# Mutating a minibinder against a Conexibacter histidine kinase

Our target is a signal transduction histidine kinase from Conexibacter, or possibly one domain of it: MTTFAADHDTDRQLRELDDRMRTAWEDYRSSISELAGPEYEDAELISWERLQHELHELDTERQRLVGAAAGDAGGNTSV

Our starting design is an 83-residue minibinder: SNLKNLSKKERKEERKKLKEEAEGMLLVLRYLRDNVKSGGVSEEEMEEYLEAFRKRAEAFGIDVDEYTLEEIIEILEEIVAAN

This is the structural model for those sequences.
């Protein structure tokens, strides 16, 4: 689905958020991938907090971008 | 810890922590679900991320092998609603 015959800049920004989301998950996964025991537990806690923080920021920005674009349409958007 | 007296404050803090952990997991998993639906994340990538998430889910009492992503989200939503 394209966003509402919407602004090219909005589409680009949404794709950038998707890339940041993927990067954040890969950071979490790679940070813990070779660890075990106490080293795993320490790294996982830190990496998890980092992932949550980043995705919270991304979700907030995503909602602003979608809300700005959808405000004119007012309709139900499927994605 | 040598807690002889469980306080109302300690029980409330435990529920708040549980709710906050579930809310954090929900944020992460809902974003993942949305990106899989939109095609921004492949099913293979989703599986890799859930595998990394496995031990955290298990510490929270959720077996990622028994549930779909949607079902895991629903379980967490019920935990948030109950606390």
């Amino acid at each position: 689905m394209t966003t509402f015959a919407a602004d090219h800049d909005t589409d680009r920004q949404l794709r950038e958020l998707d890339d940041r989301m993927r990067t954040a998950w890969e950071d979490y996964r790679s940070s813990i991938s070779e660890l075990a025991g106490p080293e795993y537990e320490d790294a996982e806690l830190i990496s998890w907090e980092r992932l949550q923080h980043e995705l919270h920021e991304l979700d907030t920005e995503r909602q602003r971008l979608v809300g700005a674009a959808a405000g004119d349409a007012g309709g139900n958007t499927s994605v | 810890s040598n807690l002889k007296n469980l306080s109302k404050k300690e029980r409330k803090e435990e529920r708040k922590k549980l709710k906050e952990e579930a809310e954090g997991m929900l944020l992460v998993l809902r974003y993942l679900r949305d990106n899989v639906k939109s095609g921004g994340v492949s099913e293979e990538e989703m599986e890799e991320y859930l595998e990394a998430f496995r031990k955290r889910a298990e510490a929270f009492g959720i077996d990622v092998d028994e549930y779909t992503l949607e079902e895991i989200i629903e379980i967490l939503e019920e935990i948030v609603a109950a606390n």

Nothing here is measured in the lab; every structure and every effect on binding is a computed prediction.

Trial 1. We begin with Y49F and R56W. In the starting design, our baseline, Y49 rests against target W25 and hydrogen-bonds to target E26, while R56 forms a salt bridge with target E44 and leans on target W48. The variant shows greatly reduced predicted binding, with no reliable bound pose. Losing both polar links may explain this, but we cannot separate the mutations.

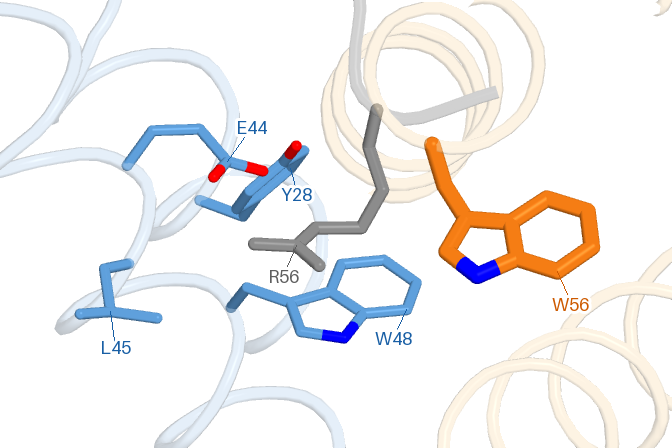
R56W overlaid on the baseline pose near target E44 and W48, with the old side chain gray, the new one orange and target residues blue. These views use one predicted model apiece and draw its polar contacts as dashes; the description keeps to bonds found in a majority of the models.

Trial 2. Next comes L27E, on the binder's first helix, where leucine touches target H56 and D59. Predicted binding strength seems about level with the baseline, so leucine stays. The glutamate hydrogen-bonds to target H56 but leaves D59, and binder D34 loses its salt bridge to target R62. Gains and losses may roughly cancel.

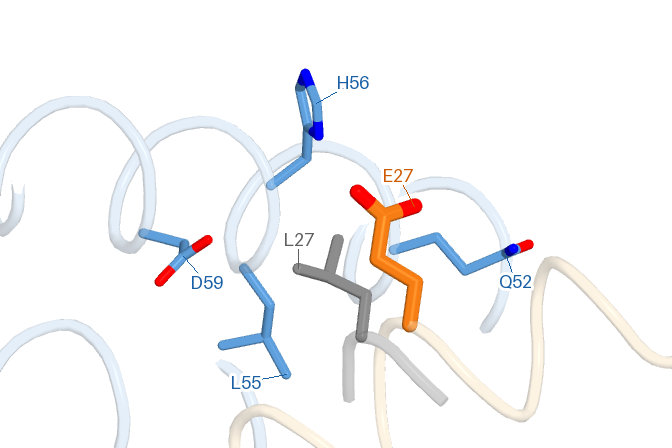
L27E beside target H56 and D59.

Trial 3. Now we pair L27H with Y49V, replacing the leucine on target H56 and D59 and the tyrosine on target W25 and E26. The modelled interface is likely far worse than the baseline's. No dependable pose emerges. Valine may be too short to cover target W25, though the histidine could also contribute.

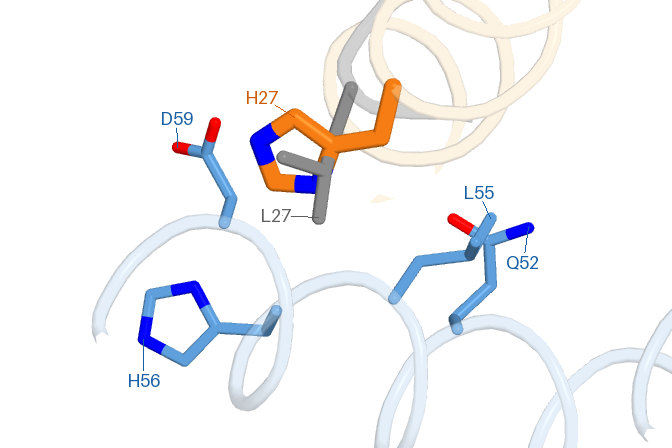
L27H with target Q52, L55, H56 and D59.

Trial 4. R56M changes only the arginine that meets target E44 and W48. This variant shows sharply reduced binding in the prediction, and cannot be placed with confidence. Methionine is long and flexible like arginine but uncharged, which suggests that the salt bridge matters.

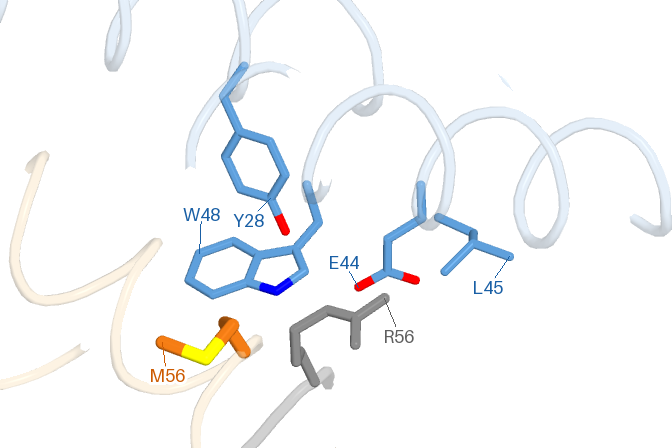
R56M near target E44 and W48.

Trial 5. Consider V28L with K55Y. Binder V28 nestles among target W25, W48, L51, Q52 and L55, and binder K55 touches target Y40. Computed binding seems far weaker than for the baseline. The tyrosine adds contact with target E44, but the leucine loses target Q52, and binder L32 and N35 leave target M21. A larger residue at 28 may wedge the helices apart, although neither mutation is tested alone.

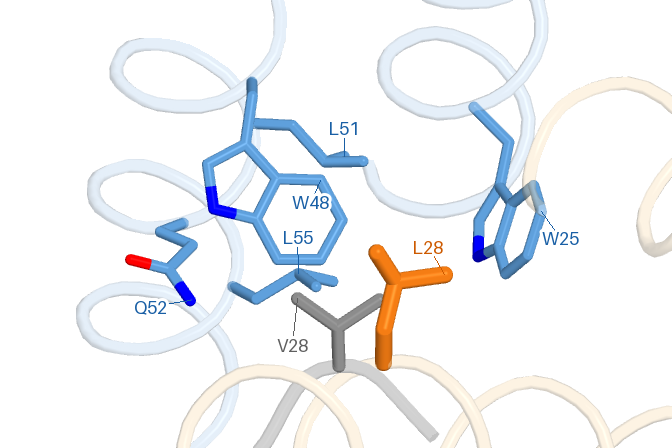
V28L among target W25, W48, L51, Q52 and L55.

Trial 6. Here is R56W by itself, again replacing the partner of target E44 and W48. We expect a much poorer interface than the baseline's. There is no trustworthy pose, even with binder Y49 intact. Apparently an aromatic ring cannot stand in for a positive charge beside that glutamate.

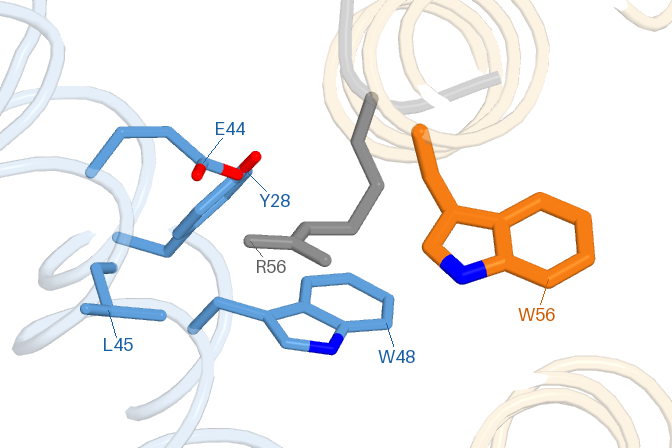
R56W overlaid on the baseline pose, with target Y28, E44, L45 and W48.

Trial 7. F53L alters a ring on the binder's second helix that lies against target W48. The variant shows a large drop in predicted binding. Leucine touches both W25 and W48 of the target, yet binder V28 loses target L51 and Q52. The broad, flat phenylalanine may be needed to seat the neighboring residues.

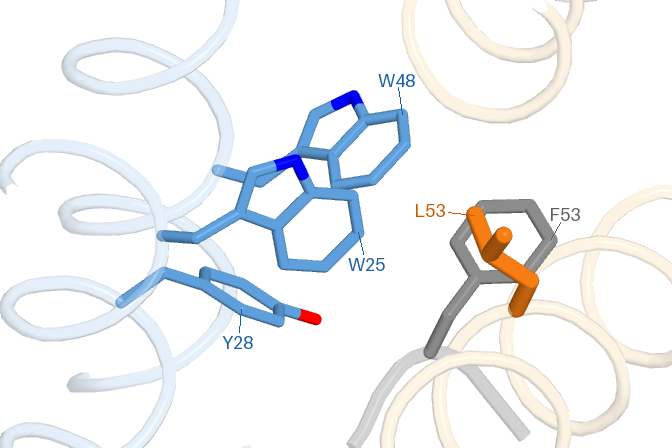
F53L with target W25, Y28 and W48.

Trial 8. We combine G24S and Y49L. The glycine only grazes target W48 and Q52, while the tyrosine engages target W25 and E26. Modelled binding strength seems far below the baseline. Serine meets target Q52, leucine keeps only target W25, and the binder shifts, pulling its V28 off target W48 and L51. Added bulk at 24, the missing ring at 49, or both could be responsible.

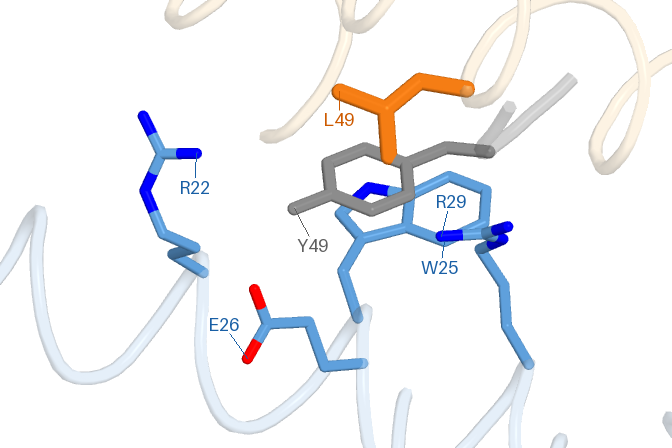
Y49L near target W25 and E26.

Trial 9. D34E lengthens the acid that pairs with target R62 by one carbon. The predicted interface is likely worse than the baseline's. Glutamate finds no stable partner, and binder L32 loses target M21. Charge is conserved, so geometry is the probable cause, though trial 2 lost the same salt bridge at no net cost.

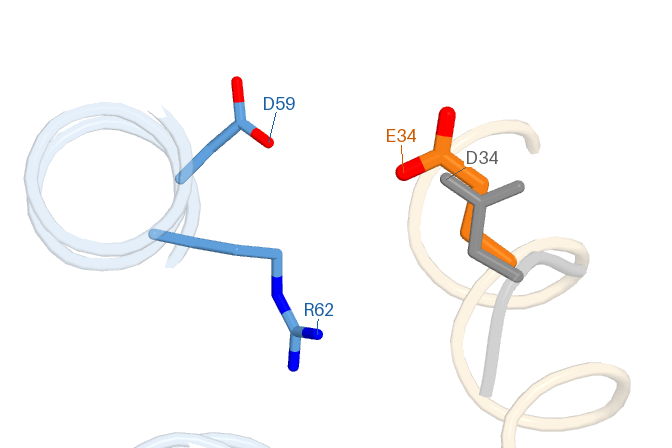
D34E with target D59 and R62.

Trial 10. V41L takes us to the binder's loop, where valine touches target M21. The variant shows reduced binding in the model. Leucine still reaches that methionine, but binder L32 no longer does, and the bridge from binder D34 to target R62 breaks. Perhaps the longer side chain crowds a patch that several residues share.

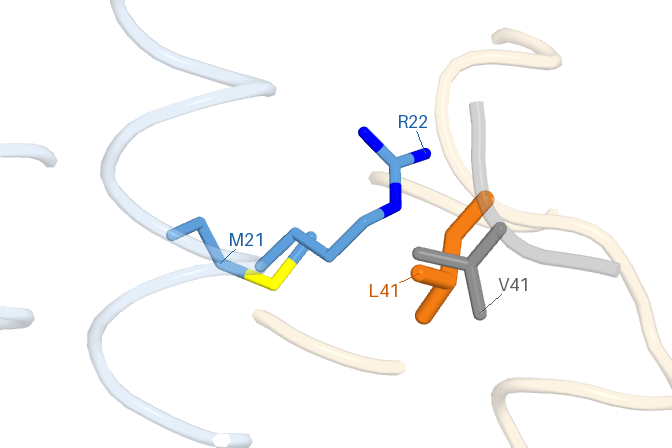
V41L beside target M21 and R22.

Trial 11. D34P and E45R replace two acids that pair with target R62 and R22, respectively. Predicted binding seems much weaker than for the baseline, and no convincing complex forms. Either mutation could do this: proline disrupts helical hydrogen bonding, and arginine at 45 sets one positive charge against another.

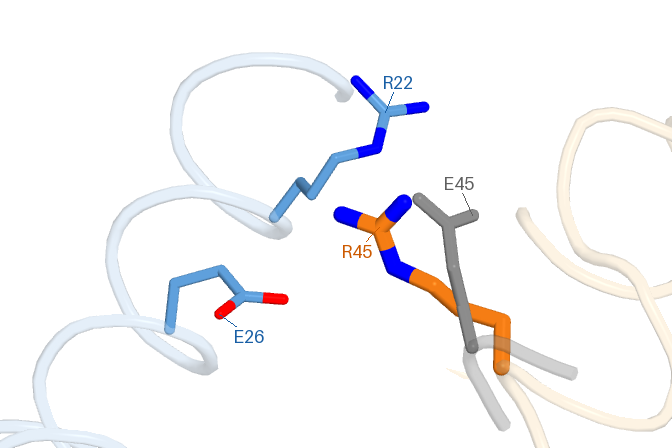
E45R overlaid on the baseline pose near target R22 and E26.

Trial 12. A52G removes a single methyl group, which sits against target Y28 and R29. The computed interface is likely far poorer than the baseline's. Glycine merely brushes target W25 and Y28, and binder L27 and V28 lose contacts too. The methyl probably fills a small space, and glycine may also loosen the helix.

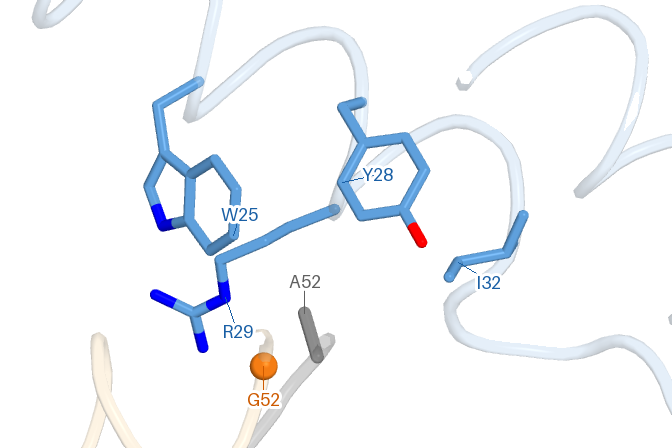
A52G with target W25, Y28, R29 and I32.

Trial 13. Back in the loop, V41P replaces the valine on target M21. This variant shows severely reduced predicted binding, and its placement is uncertain. Proline restricts the backbone, so it may disturb both that contact and the adjacent backbone hydrogen bond from binder G40 to target R22.

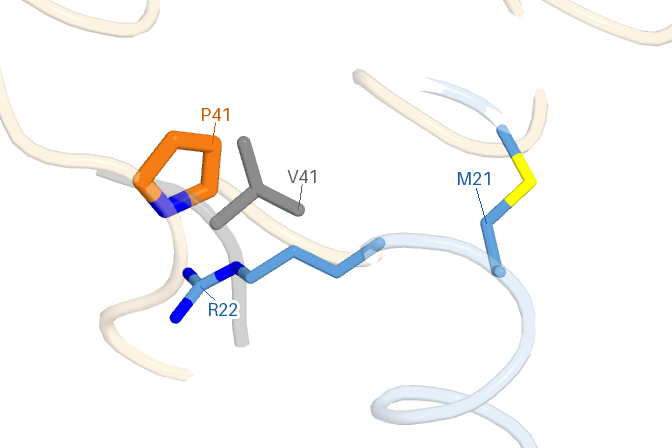
V41P near target M21 and R22.

Trial 14. V28I and Y49L change the valine in the target's hydrophobic cluster and the tyrosine on target W25 and E26. Expected binding strength falls far below the baseline. The binder moves, isoleucine retains only target W48 and L55, and leucine only target W25. Both positions may depend on shape as well as hydrophobicity, but their effects are entangled.

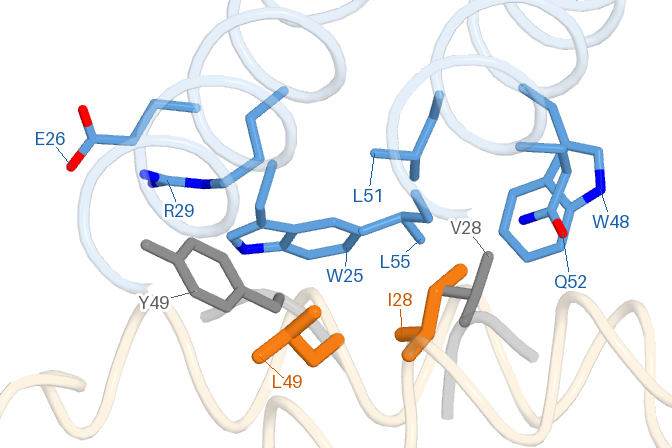
V28I and Y49L with target W25, E26, W48 and L55.

Trial 15. E45F and R56V put hydrophobic residues where the binder has salt bridges to target R22 and E44. The interface is predicted to be much worse than the baseline's. No credible pose results, plausibly because both target charges lose their partners.

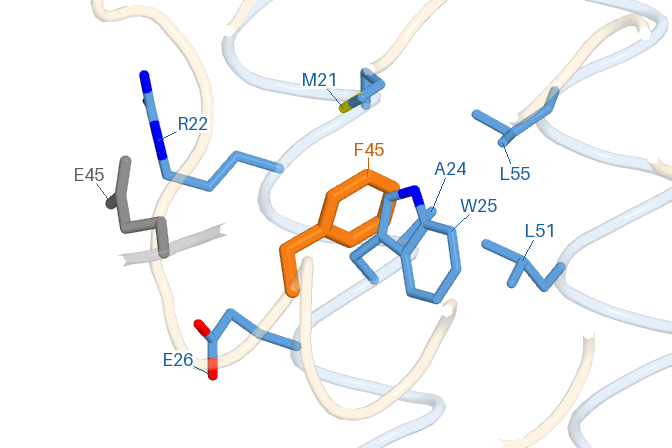
E45F overlaid on the baseline pose near target R22, W25 and E26.

Trial 16. Now A52Y joins R56W, changing the alanine on target Y28 and R29 and the arginine on target E44 and W48. The variant shows far weaker computed binding, without a well-defined pose. Tyrosine may be too large for this spot, but R56W does as much alone, so we learn little about 52.

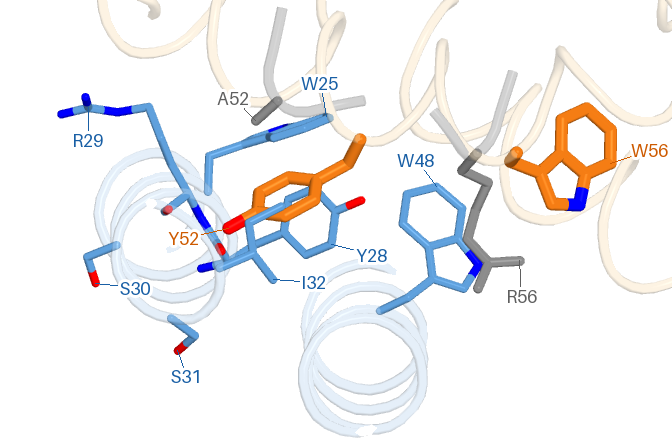
A52Y and R56W overlaid on the baseline pose near target Y28, R29 and W48.

Trial 17. Y31W enlarges a first-helix ring that spans target M21, L58, D59 and R62. Modelled binding seems much weaker than for the baseline. Tryptophan hydrogen-bonds to target D18 but keeps only M21 of the old partners, and binder V28 loses target W48 and Q52. The new bond apparently cannot repay the lost packing.

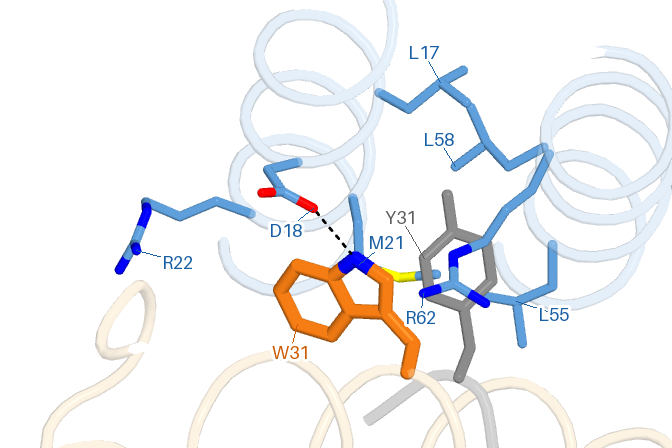
Y31W among target D18, M21, L58 and R62.

Trial 18. L27F puts a ring in place of the leucine on target H56 and D59. The predicted interface is likely better than the baseline's, and this variant becomes our new baseline. Phenylalanine keeps both partners and adds target L55, so broader hydrophobic contact is a plausible reason. Binder D34 loses its bridge to target R62, while binder E48 gains one to target R29. That new bridge also appears in several poorer variants, so it is unlikely to be the whole explanation.

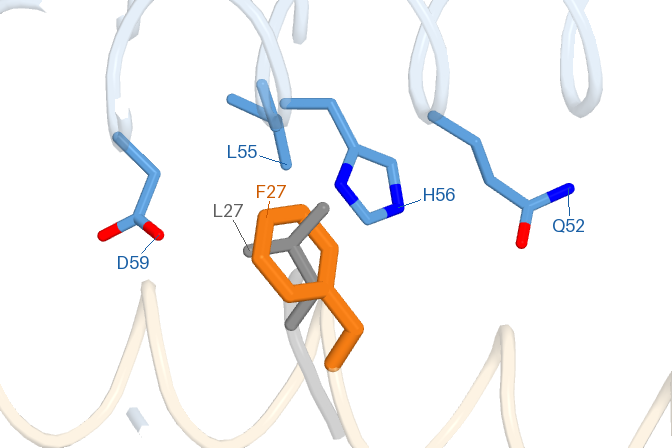
L27F beside target L55, H56 and D59.

Trial 19. With F27 in place, we make K55G and A59K on the second helix. The old lysine touches target Y40, and the alanine has no lasting target contact. The variant shows improved predicted binding, and we keep both mutations. The glycine scarcely reaches target Y40 and the new lysine has no consistent partner, so the contacts do not explain the gain, and neither mutation can take sole credit.

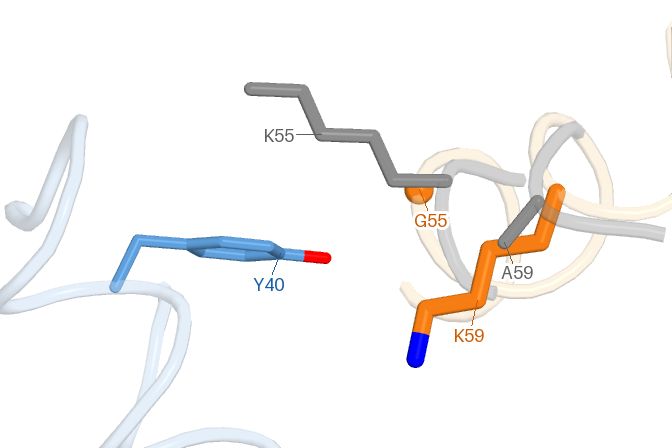
K55G and A59K with target Y40.

The best design overall carries L27F, K55G and A59K, and is predicted to bind far better than the start, with a confidently modelled interface.

Here is its sequence: SNLKNLSKKERKEERKKLKEEAEGMLFVLRYLRDNVKSGGVSEEEMEEYLEAFRGRAEKFGIDVDEYTLEEIIEILEEIVAAN

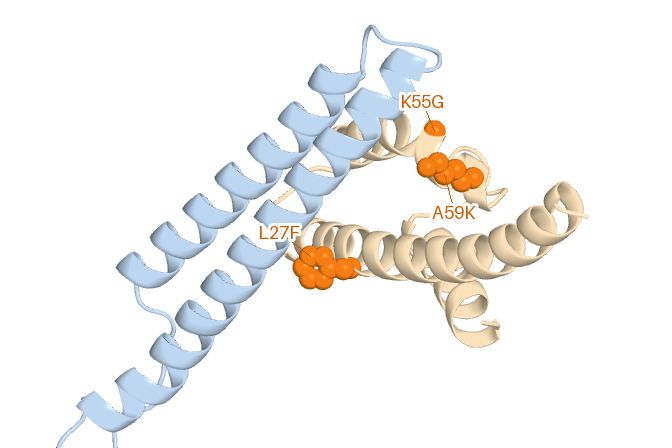
The final complex, with the target pale blue, the binder pale orange and the side chains at mutated positions as orange spheres.

So what does this target want? The predictions favor a closely fitted hydrophobic center. On the binder's first helix, that means a compact valine at 28 among target W25, W48 and L55, tyrosine at 31 spanning target M21 and L58, and phenylalanine at 27 across target L55, H56 and D59. On the second helix, they favor aromatic Y49 and F53 against the target's tryptophans and a small alanine at 52, though Y49 is never changed alone. Binder M25 also covers target W48, while binder L32, N35 and V41 gather around target M21.

Around that center, the predictions favor complementary charges, most clearly binder R56 against target E44, with binder acids at 45 and 48 facing target R22 and R29. The contact from binder position 55 appears dispensable, at least alongside A59K. They disfavor uncharged replacements at 56, glycine at 52, proline or leucine at 41, and tryptophan at 31. Even a conservative swap such as F53L carries a large predicted cost, so the shape of a hydrophobic side chain deserves as much attention as its chemistry.